The surface this antibody covers is built mostly from beta strands, with exposed backbone edges, a hydrophobic patch and charged residues around the rim. It belongs to the autoproteolytic subunit of translesion DNA polymerase V from Betaproteobacteria.

The target sequence: MSLDAHLVEHREATFFARVAGDSMTGFGIHDGDLLVVDRAREAADRSVVIAVVDGEFTVKQLCRLPEGVLLRACGQGHGDILVTAEQNLTIWGVVRWAIHRV

The starting antibody Fv: VH: EVQLQQSGPGLVKPSQTLSLTCAISGDPIPENLALWNWIRQSPSRGLEWLGRTTFLGPWWNDYAVSVKSRITINPDTSKNQFSLQLNSVTPEDTAVYYCARFEPLLRHDGPVIANSVWGQGTMVTVSS VL: QAVVTQPASVSGSPGQSITISCTGTSSDIGGYKYISWYQQHPGKAPKLIIYEVSKRPSGISYRFSGSKSGNTASLTISGLQAEDEANYYCSSYGSKISFGGGTKVTVL

This is the structural model for those sequences.
């Protein structure tokens, strides 16, 4: 079994990004992890995504609420962002895997 | 290994446009979440970040407030290059200009730069 | 304006440790929480030596260490060597990048 066949669903739309910090440990994502990101997949509620808000990209959980879109972090002392109508939000890709080197 | 090679004229007359090009080898553009920057350095003002471009689906530019009315940074994926244009230059724009690739690490509150690769620098003098 | 302040110069003898401070001004924008340090030798481009306050990129000597206390980040160079004579810049990273004024390190 090749690692590509197991982890990569859309080869032409799969990208990699590395994480810093502990703001996403509640989603099993730790400092230094390599994220496998699918840019062809549409984000669902509670997807972990790479989001761009006003030109700054971040890693968050996407939450769809009646009042708008909430971008959540999950770690001690890290805050959520409620995206307002005046902000530009782009979902760059959906995080499918986090690879942690031991 | 990524390497950056700069080109462009070293002398520009006041009120003209400064144009510089940064050629990239070893890492095609766009590739992963790289940040492609222009930074300048003068004895009087030190290091000054001018702006960046990054591929976020569309290309996104972000410019320093001090130059945002005069600056354009353009990627050229066919040539694997990105450029700087700074309009209406004055002697205050005399500096060594650097292009730089910054490697971001993702965080909940914005990227952190974990590595950088810089071009060799181009001395640009603005003088009549 | 720069949001971070550095001393203009610091000197030390070979084998000593020196520390360069980087103090945030009263601005909340671009804060020192994302402090990086760059080394620049004359005629060369800056080189990243510390990021995220205290982390070293691959290939950077253990003699370079970073820390933060309150509103001040510090770069410490232990076992000072002649090759460490250079300019050192702190920077803050947020939506915009801001550099300190630089500190010239002289090895006596």
């Amino acid at each position: 079994m090749s690692l590509d066949a197991h982890l990569v669903e859309h080869r032409e739309a799969t990208f990699f990004a590395r994480v810093a910090g502990d703001s996403m440990t509640g989603f099993g994502i730790h400092d230094g992890d390599l994220l496998v990101v699918d840019r062809a997949r549409e984000a669902a509620d509670r997807s972990v995504v790479i989001a761009v808000v006003d030109g700054e990209f971040t890693v968050k959980q996407l939450c769809r609420l009646p009042e708008g879109v909430l971008l959540r972090a999950c770690g001690q002392g890290h805050g959520d962002i409620l995206v307002t109508a005046e902000q530009n939000l782009t979902i760059w890709g959906v995080v499918r895997w986090a690879i942690h080197r031991v | 290994e990524v390497q950056l090679q700069q080109s462009g004229p070293g002398l520009v007359k006041p009120s003209q446009t400064l144009s510089l090009t940064c050629a990239i080898s070893g890492d095609p553009i766009p590739e992963n979440l790289a940040l492609w920057n222009w930074i300048r350095q003068s004895p009087s003002r030190g290091l000054e970040w001018l702006g960046r471009t990054t591929f976020l689906g569309p290309w996104w530019n972000d410019y320093a407030v001090s130059v945002k009315s005069r600056i354009t940074i353009n990627p050229d994926t066919s040539k694997n290059q990105f450029s700087l244009q700074l309009n209406s230059v004055t002697p205050e724009d005399t500096a060594v200009y650097y292009c730089a690739r910054f490697e971001p690490l993702l965080r909940h509150d914005g990227p952190v730069i974990a590595n950088s690769v810089w071009g060799q620098g181009t001395m640009v003098t603005v003088s009549s | 304006q720069a949001v971070v302040t550095q001393p203009a110069s610091v000197s030390g003898s070979p084998g000593q440790s020196i520390t360069i401070s980087c103090t945030g001004t009263s601005s909340d924008i671009g804060g020192y929480k994302y402090i990086s340090w760059y080394q620049q030798h004359p005629g060369k481009a800056p080189k990243l030596i510390i990021y995220e306050v205290s982390k070293r990129p691959s290939g950077i000597s253990y003699r370079f260490s970073g820390s933060k206390s309150g509103n001040t980040a510090s770069l410490t160079i232990s076992g000072l060597q002649a090759e460490d004579e250079a300019n050192y810049y702190c920077s803050s990273y947020g939506s915009k990048i801001s550099f300190g004024g630089g500190t010239k390190v002289t090895v006596l």

Antibody residues are marked HC (heavy chain) or LC (light chain), and unmarked residues belong to the target. Numbering runs sequentially along each chain. Every structure and effect here is computed, by comparing predicted complexes, and none is measured.

At the start, HC L106 in CDR-H3 sits among A17, I50, F57 and V59, while the loop's backbone hydrogen-bonds to the target's. Salt bridges join HC R52 to E56 and LC K55 to D31. Each mutant is made from the running best, initially this design.

The first mutant is HC L106I/D109T. It changes that central leucine and an aspartate that grazes T58. The prediction for this pair is that binding is down, so it is dropped. No reliable pose emerges, but isoleucine branches closer to the backbone than leucine and may fit the patch less well. The threonine could also contribute.

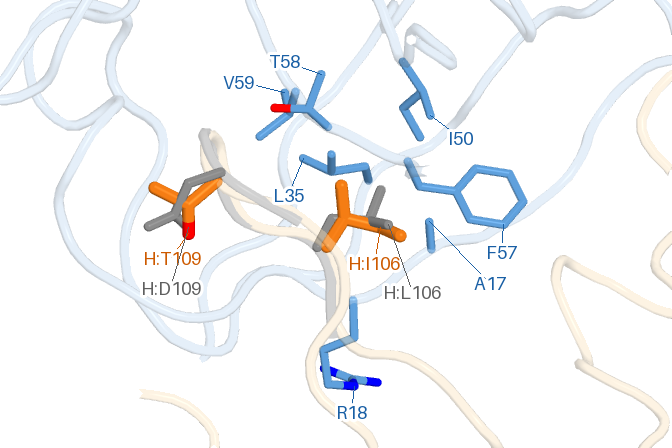
HC L106I/D109T near I50, F57, T58 and V59, with old side chains gray, new ones orange and target residues blue. The close-ups each come from a single predicted structure, whose polar contacts are dashed; a bond that most other predictions lack is treated as absent in the text.

HC L35R/R52K/L105I alters all three heavy-chain CDRs. HC L35 rests on F57, HC R52 pairs with E56, and HC L105 lies against R18 and A20. With these mutations, predicted binding comes out weaker than for the running best. The new contacts are uncertain, though putting a charge beside the hydrophobic patch is one plausible cost.

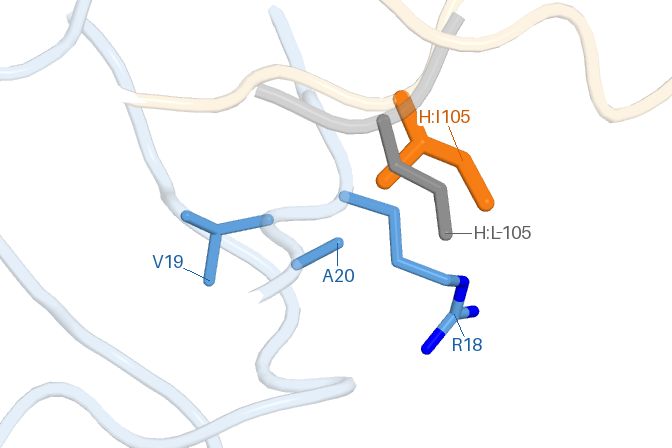
HC L105I beside R18, V19 and A20.

HC L35G/G110E removes the same leucine from F57 and replaces a CDR-H3 glycine that skims F57 and T58. Engineered into the running best, the pair loosens modelled binding. Without a dependable structure, we can only suspect lost hydrophobic contact or an awkward fit for glutamate so near E56.

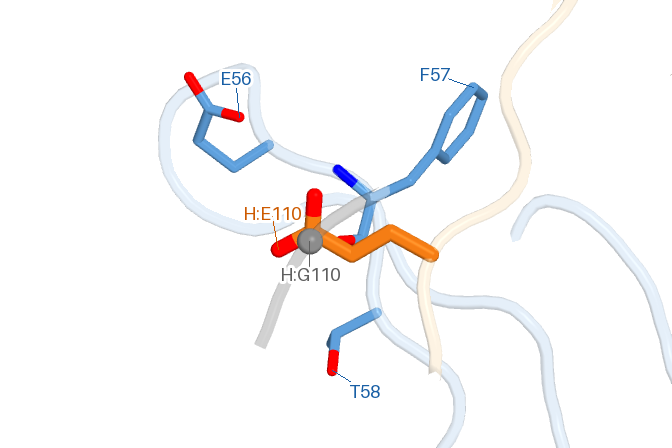
HC G110E beside E56, F57 and T58.

HC R52G/LC G94H changes two neighbors of E56: the arginine that bridges to it and a CDR-L3 glycine that just reaches it. The computed call is that binding is down. The mutant cannot be placed with confidence, but glycine cannot make a salt bridge, and histidine may crowd the site.

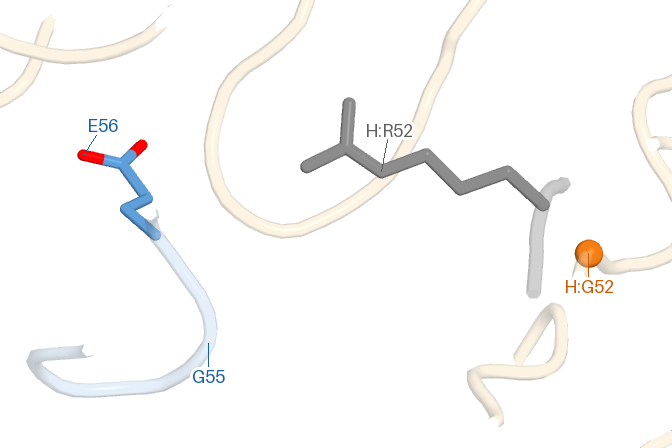
HC R52G beside G55 and E56.

HC E31R reverses the charge of a CDR-H1 residue that has no consistent target contact. With it, predicted binding comes out far stronger, and this mutant becomes the running best. HC R31 lies against F16, and both it and HC L33 now form backbone hydrogen bonds with that residue. Securing this strand edge probably outweighs the arginine's closeness to positive R11 and the loss of the HC R52 salt bridge.

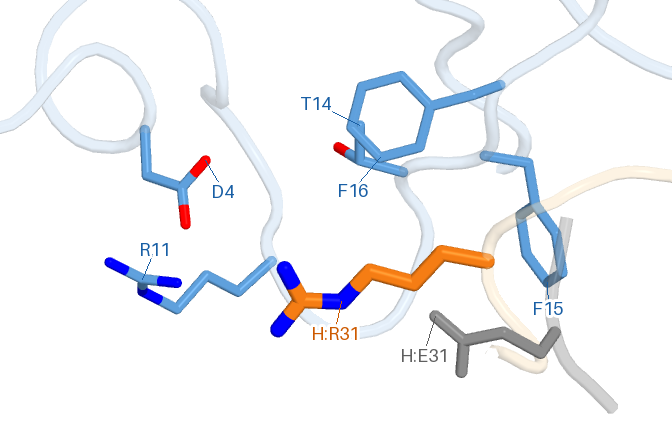
HC E31R near R11, F15 and F16, with the old binder laid onto the new pose.

HC R31Y puts an aromatic ring in place of that arginine, which touches F16 and sits near R11. Built into the running best, it is predicted to loosen binding, so arginine stays. Tyrosine keeps the backbone bond but loses the packing against F16, which suggests that here this contact is worth more than relief from a like charge.

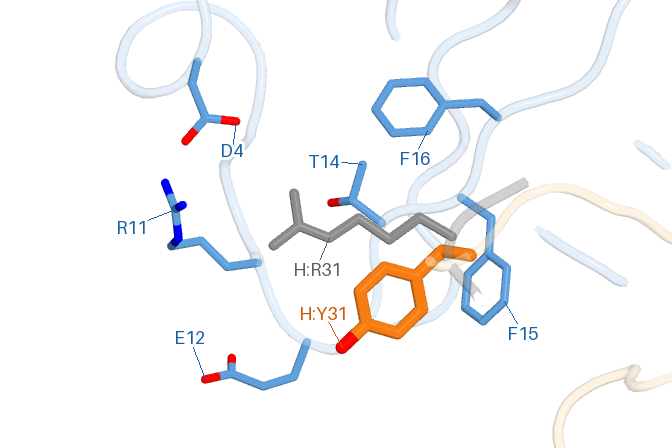
HC R31Y near R11, E12, F15 and F16.

HC P30W/R31L again replaces the arginine on F16, along with a proline that brushes F15. The prediction is that binding is sharply down. No trustworthy pose is available, but exchanging a rigid proline for bulky tryptophan while removing the arginine may unsettle CDR-H1.

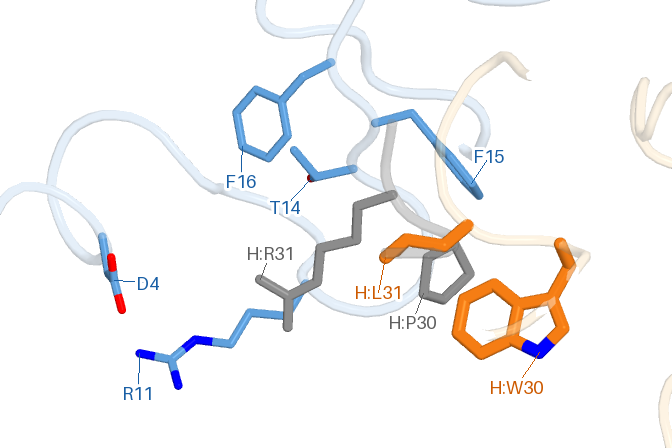
HC P30W/R31L near T14, F15 and F16.

HC L106K changes only the leucine lodged among A17, I50 and V59. With lysine there, modelled binding comes out far weaker than for the running best. Its placement is uncertain, but the likely cost is burying a charge among hydrophobic side chains. Because this is a single mutation, the loss can be assigned to this position.

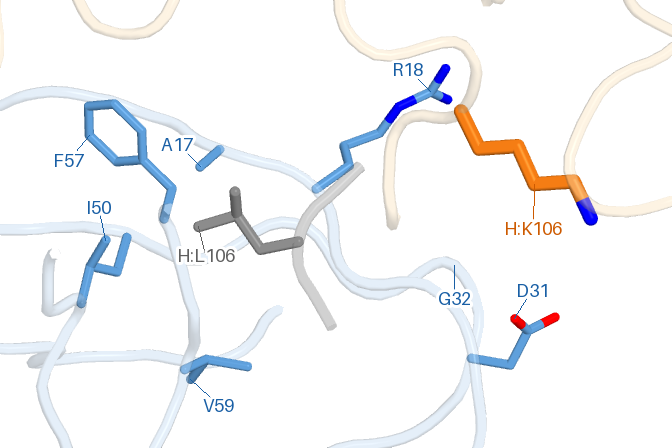
HC L106K near A17, I50 and V59, with the mutant laid onto the earlier design's pose.

HC P30V/L33F/R107P changes the proline near F15 and two backbone-bonded residues. HC L33 bonds to F16 and touches A17, F57 and W92, while HC R107 bonds to T58 and V59 and touches A20. Together, the mutations are expected to loosen binding greatly. The pose is unresolved, but proline lacks the amide hydrogen used in strand pairing, which makes HC R107P one reasonable suspect.

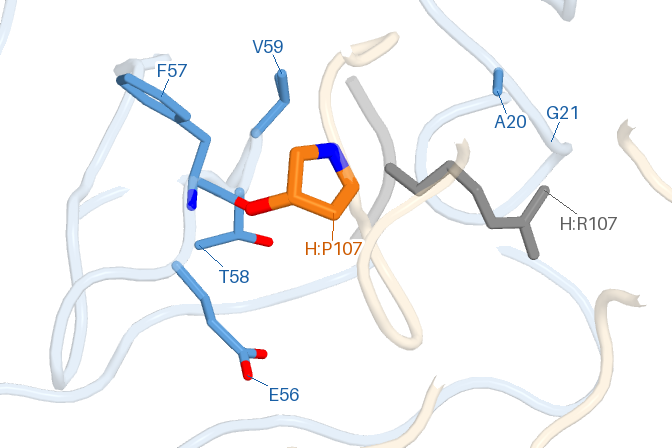
HC R107P near A20, T58 and V59.

HC N32L/G57A replaces an asparagine that grazes F16 and a CDR-H2 glycine with no regular contact. The computed call is that binding is up, and both mutations are carried forward. HC L32 settles against F16 and A17, HC A57 lightly meets F15 and R39, and HC R31 gains contacts with E12 and F15. Fuller coverage of the strand is a likely reason, though the two effects cannot be separated.

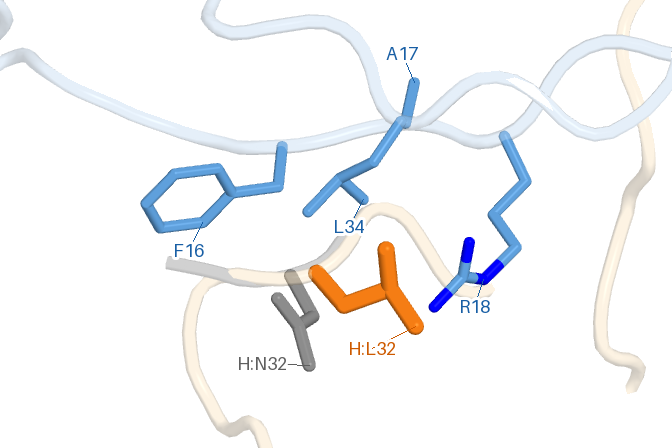
HC N32L beside F16, A17 and R18.

HC L32E/W59K introduces charges at the leucine on F16 and A17 and at a tryptophan with no lasting target contact. Predicted binding comes out about equal to the running best, which is retained. HC E32 only skims F16 and R18, and HC K59 finds no partner. Gains elsewhere, including a restored HC R52 bridge to E56, may offset the lost packing.

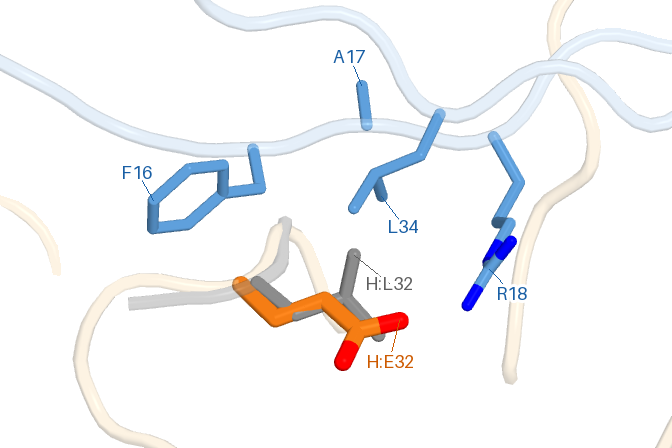
HC L32E beside F16, A17 and R18.

HC L56P/P58R remodels CDR-H2, where the leucine touches F15 and the proline both touches and hydrogen-bonds to R39. Engineered into the running best, the pair preserves modelled binding and is not adopted. Both new residues make only glancing contact, so the original interactions appear dispensable, or are offset by a new bond from HC R31 to the R11 backbone.

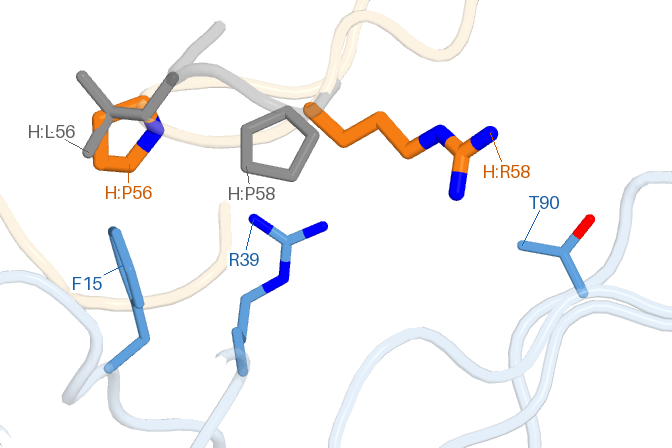
HC L56P/P58R near F15, R39 and T90.

HC P104W/L106H/R107S replaces a proline that brushes R18, the leucine on A17 and I50, and the arginine that lies on A20 and bonds to T58 and V59. The prediction is a steep fall in binding. There is no reliable pose to inspect, but a polar residue at HC 106 may again be costly.

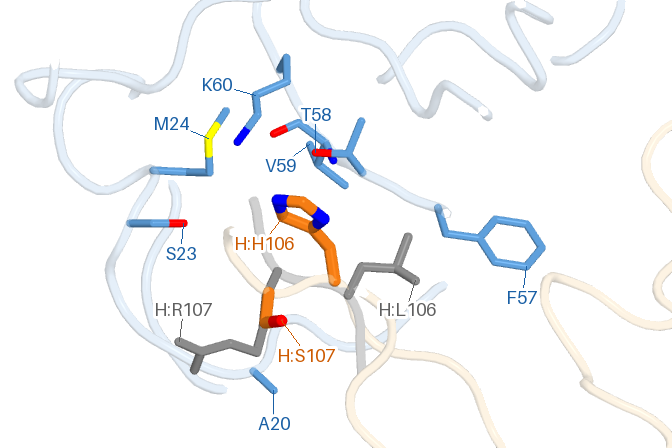
HC L106H/R107S near A20, F57, T58 and V59.

HC L33V/A57Q/R107W changes the leucine touching A17, F57 and W92, the alanine near F15 and R39, and the arginine on A20. With these, computed binding comes out far weaker than for the running best. HC V33 no longer reaches F57, and HC W107 gains G21 but loses the backbone bond to V59. These losses may outweigh additions such as a backbone bond from HC Q57 to R39.

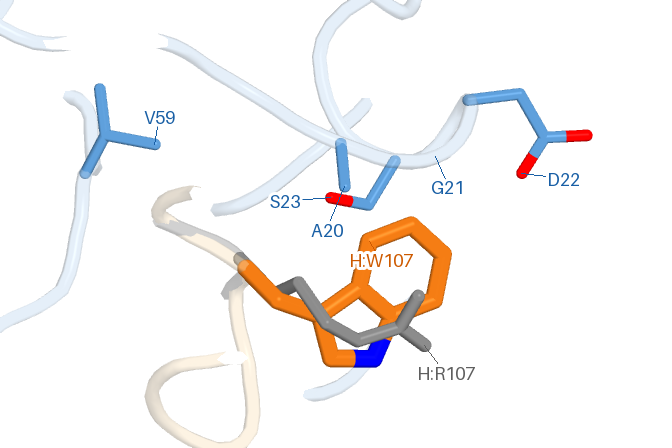
HC R107W near A20, G21 and V59.

In HC I29N/R31Y/L105H, the outgoing isoleucine has no stable contact, the arginine bonds to the backbone of E12, T14 and F16, and the leucine rests on R18 and A20. Introduced together, the mutations tighten predicted binding, giving a new running best. HC Y31 lies against F15 and F16, HC H105 keeps the leucine's partners, and LC K55 regains its bridge to D31. Tyrosine alone was unfavorable earlier, so its companions or its changed surroundings may be responsible; the contacts do not settle which.

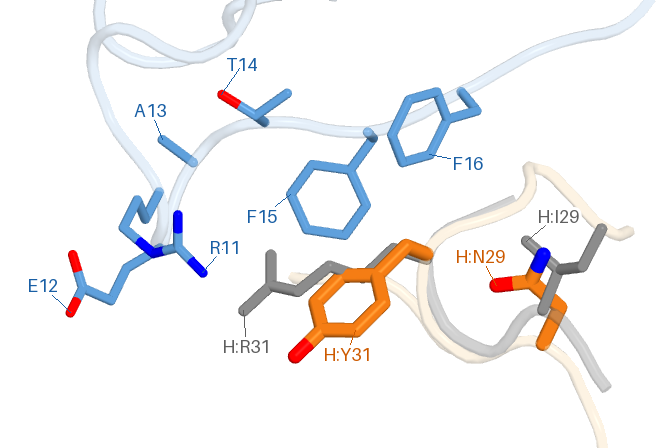
HC I29N/R31Y near E12, F15 and F16.

LC K55R exchanges one positive side chain for another at the CDR-L2 salt bridge with D31. The computed call is that binding is flat, and lysine stays. Arginine makes the same bridge, suggesting that either can supply the charge.

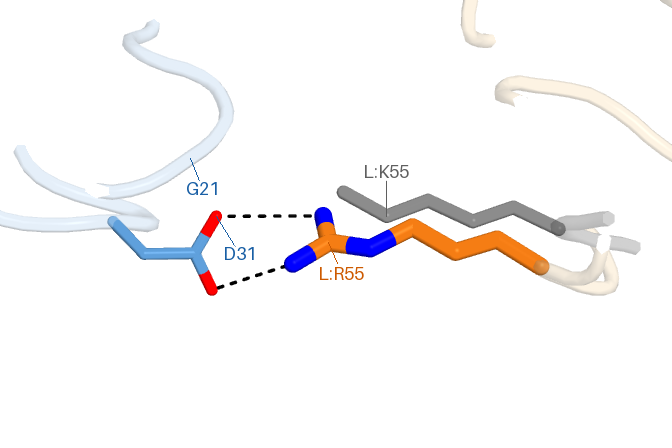
LC K55R beside G21 and D31.

HC Y31R/L32E/W59K replaces the tyrosine on F15 and F16, the leucine on F16 and A17, and the tryptophan that has no steady partner. With this combination, predicted binding comes out stronger than for the running best, and all three are kept. HC R31 bonds to the R11 backbone and touches E12, F15 and F16. HC E32 now lies on F16 and forms a salt bridge with R18, HC R52 bridges to E56 again, and HC K59 remains unengaged. The added polar contacts plausibly explain the gain. HC L32E/W59K was neutral earlier, also alongside HC R31, so the presence of HC I29N/L105H appears to matter.

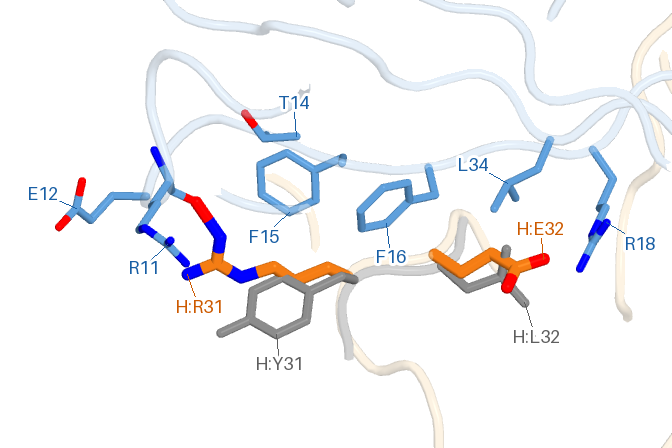
HC Y31R/L32E near R11, E12, F16 and R18.

This last mutant is the best design overall. It carries HC I29N/E31R/N32E/G57A/W59K/L105H, has a confidently modelled interface and is predicted to bind far better than the starting antibody.

Its sequence: VH: EVQLQQSGPGLVKPSQTLSLTCAISGDPNPRELALWNWIRQSPSRGLEWLGRTTFLAPKWNDYAVSVKSRITINPDTSKNQFSLQLNSVTPEDTAVYYCARFEPHLRHDGPVIANSVWGQGTMVTVSS VL: QAVVTQPASVSGSPGQSITISCTGTSSDIGGYKYISWYQQHPGKAPKLIIYEVSKRPSGISYRFSGSKSGNTASLTISGLQAEDEANYYCSSYGSKISFGGGTKVTVL

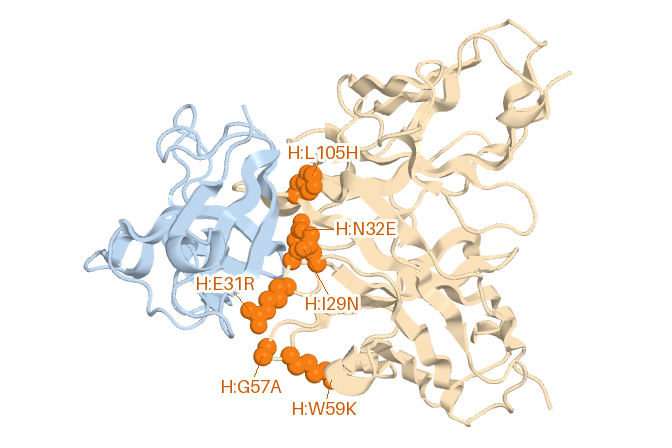
The whole final complex, with the target pale blue, the binder pale orange and side chains that differ from the start as orange spheres.

The predictions favor a binder that pairs with this target's exposed backbone through two loops. In CDR-H3, HC L106 bonds to R18 and A20 while placing a leucine among A17, I50 and F57, and HC R107 bonds to V59. On either side, HC H105 covers R18 and A20, and HC H108 engages S23 and K60. In CDR-H1, HC R31 and HC L33 hold the backbone of F16. Arginine at HC 31 is the clearest single gain, although tyrosine is accommodated in one combination. HC 32 suits a side chain that covers F16, either leucine or a glutamate that also reaches R18.

Around the rim, the favored design has positive charges at HC 52 and LC 55, facing E56 and D31, while HC 56, HC 58 and HC 59 appear tolerant of change. The clearest thing to avoid is a positive charge at HC 106, where every replacement tried came with weaker predicted binding. Mutants altering HC P30, HC L33, HC L35, HC R52 or HC R107 also fare worse. Those changes always came with others, so keeping these residues is a sensible precaution whose individual value remains untested.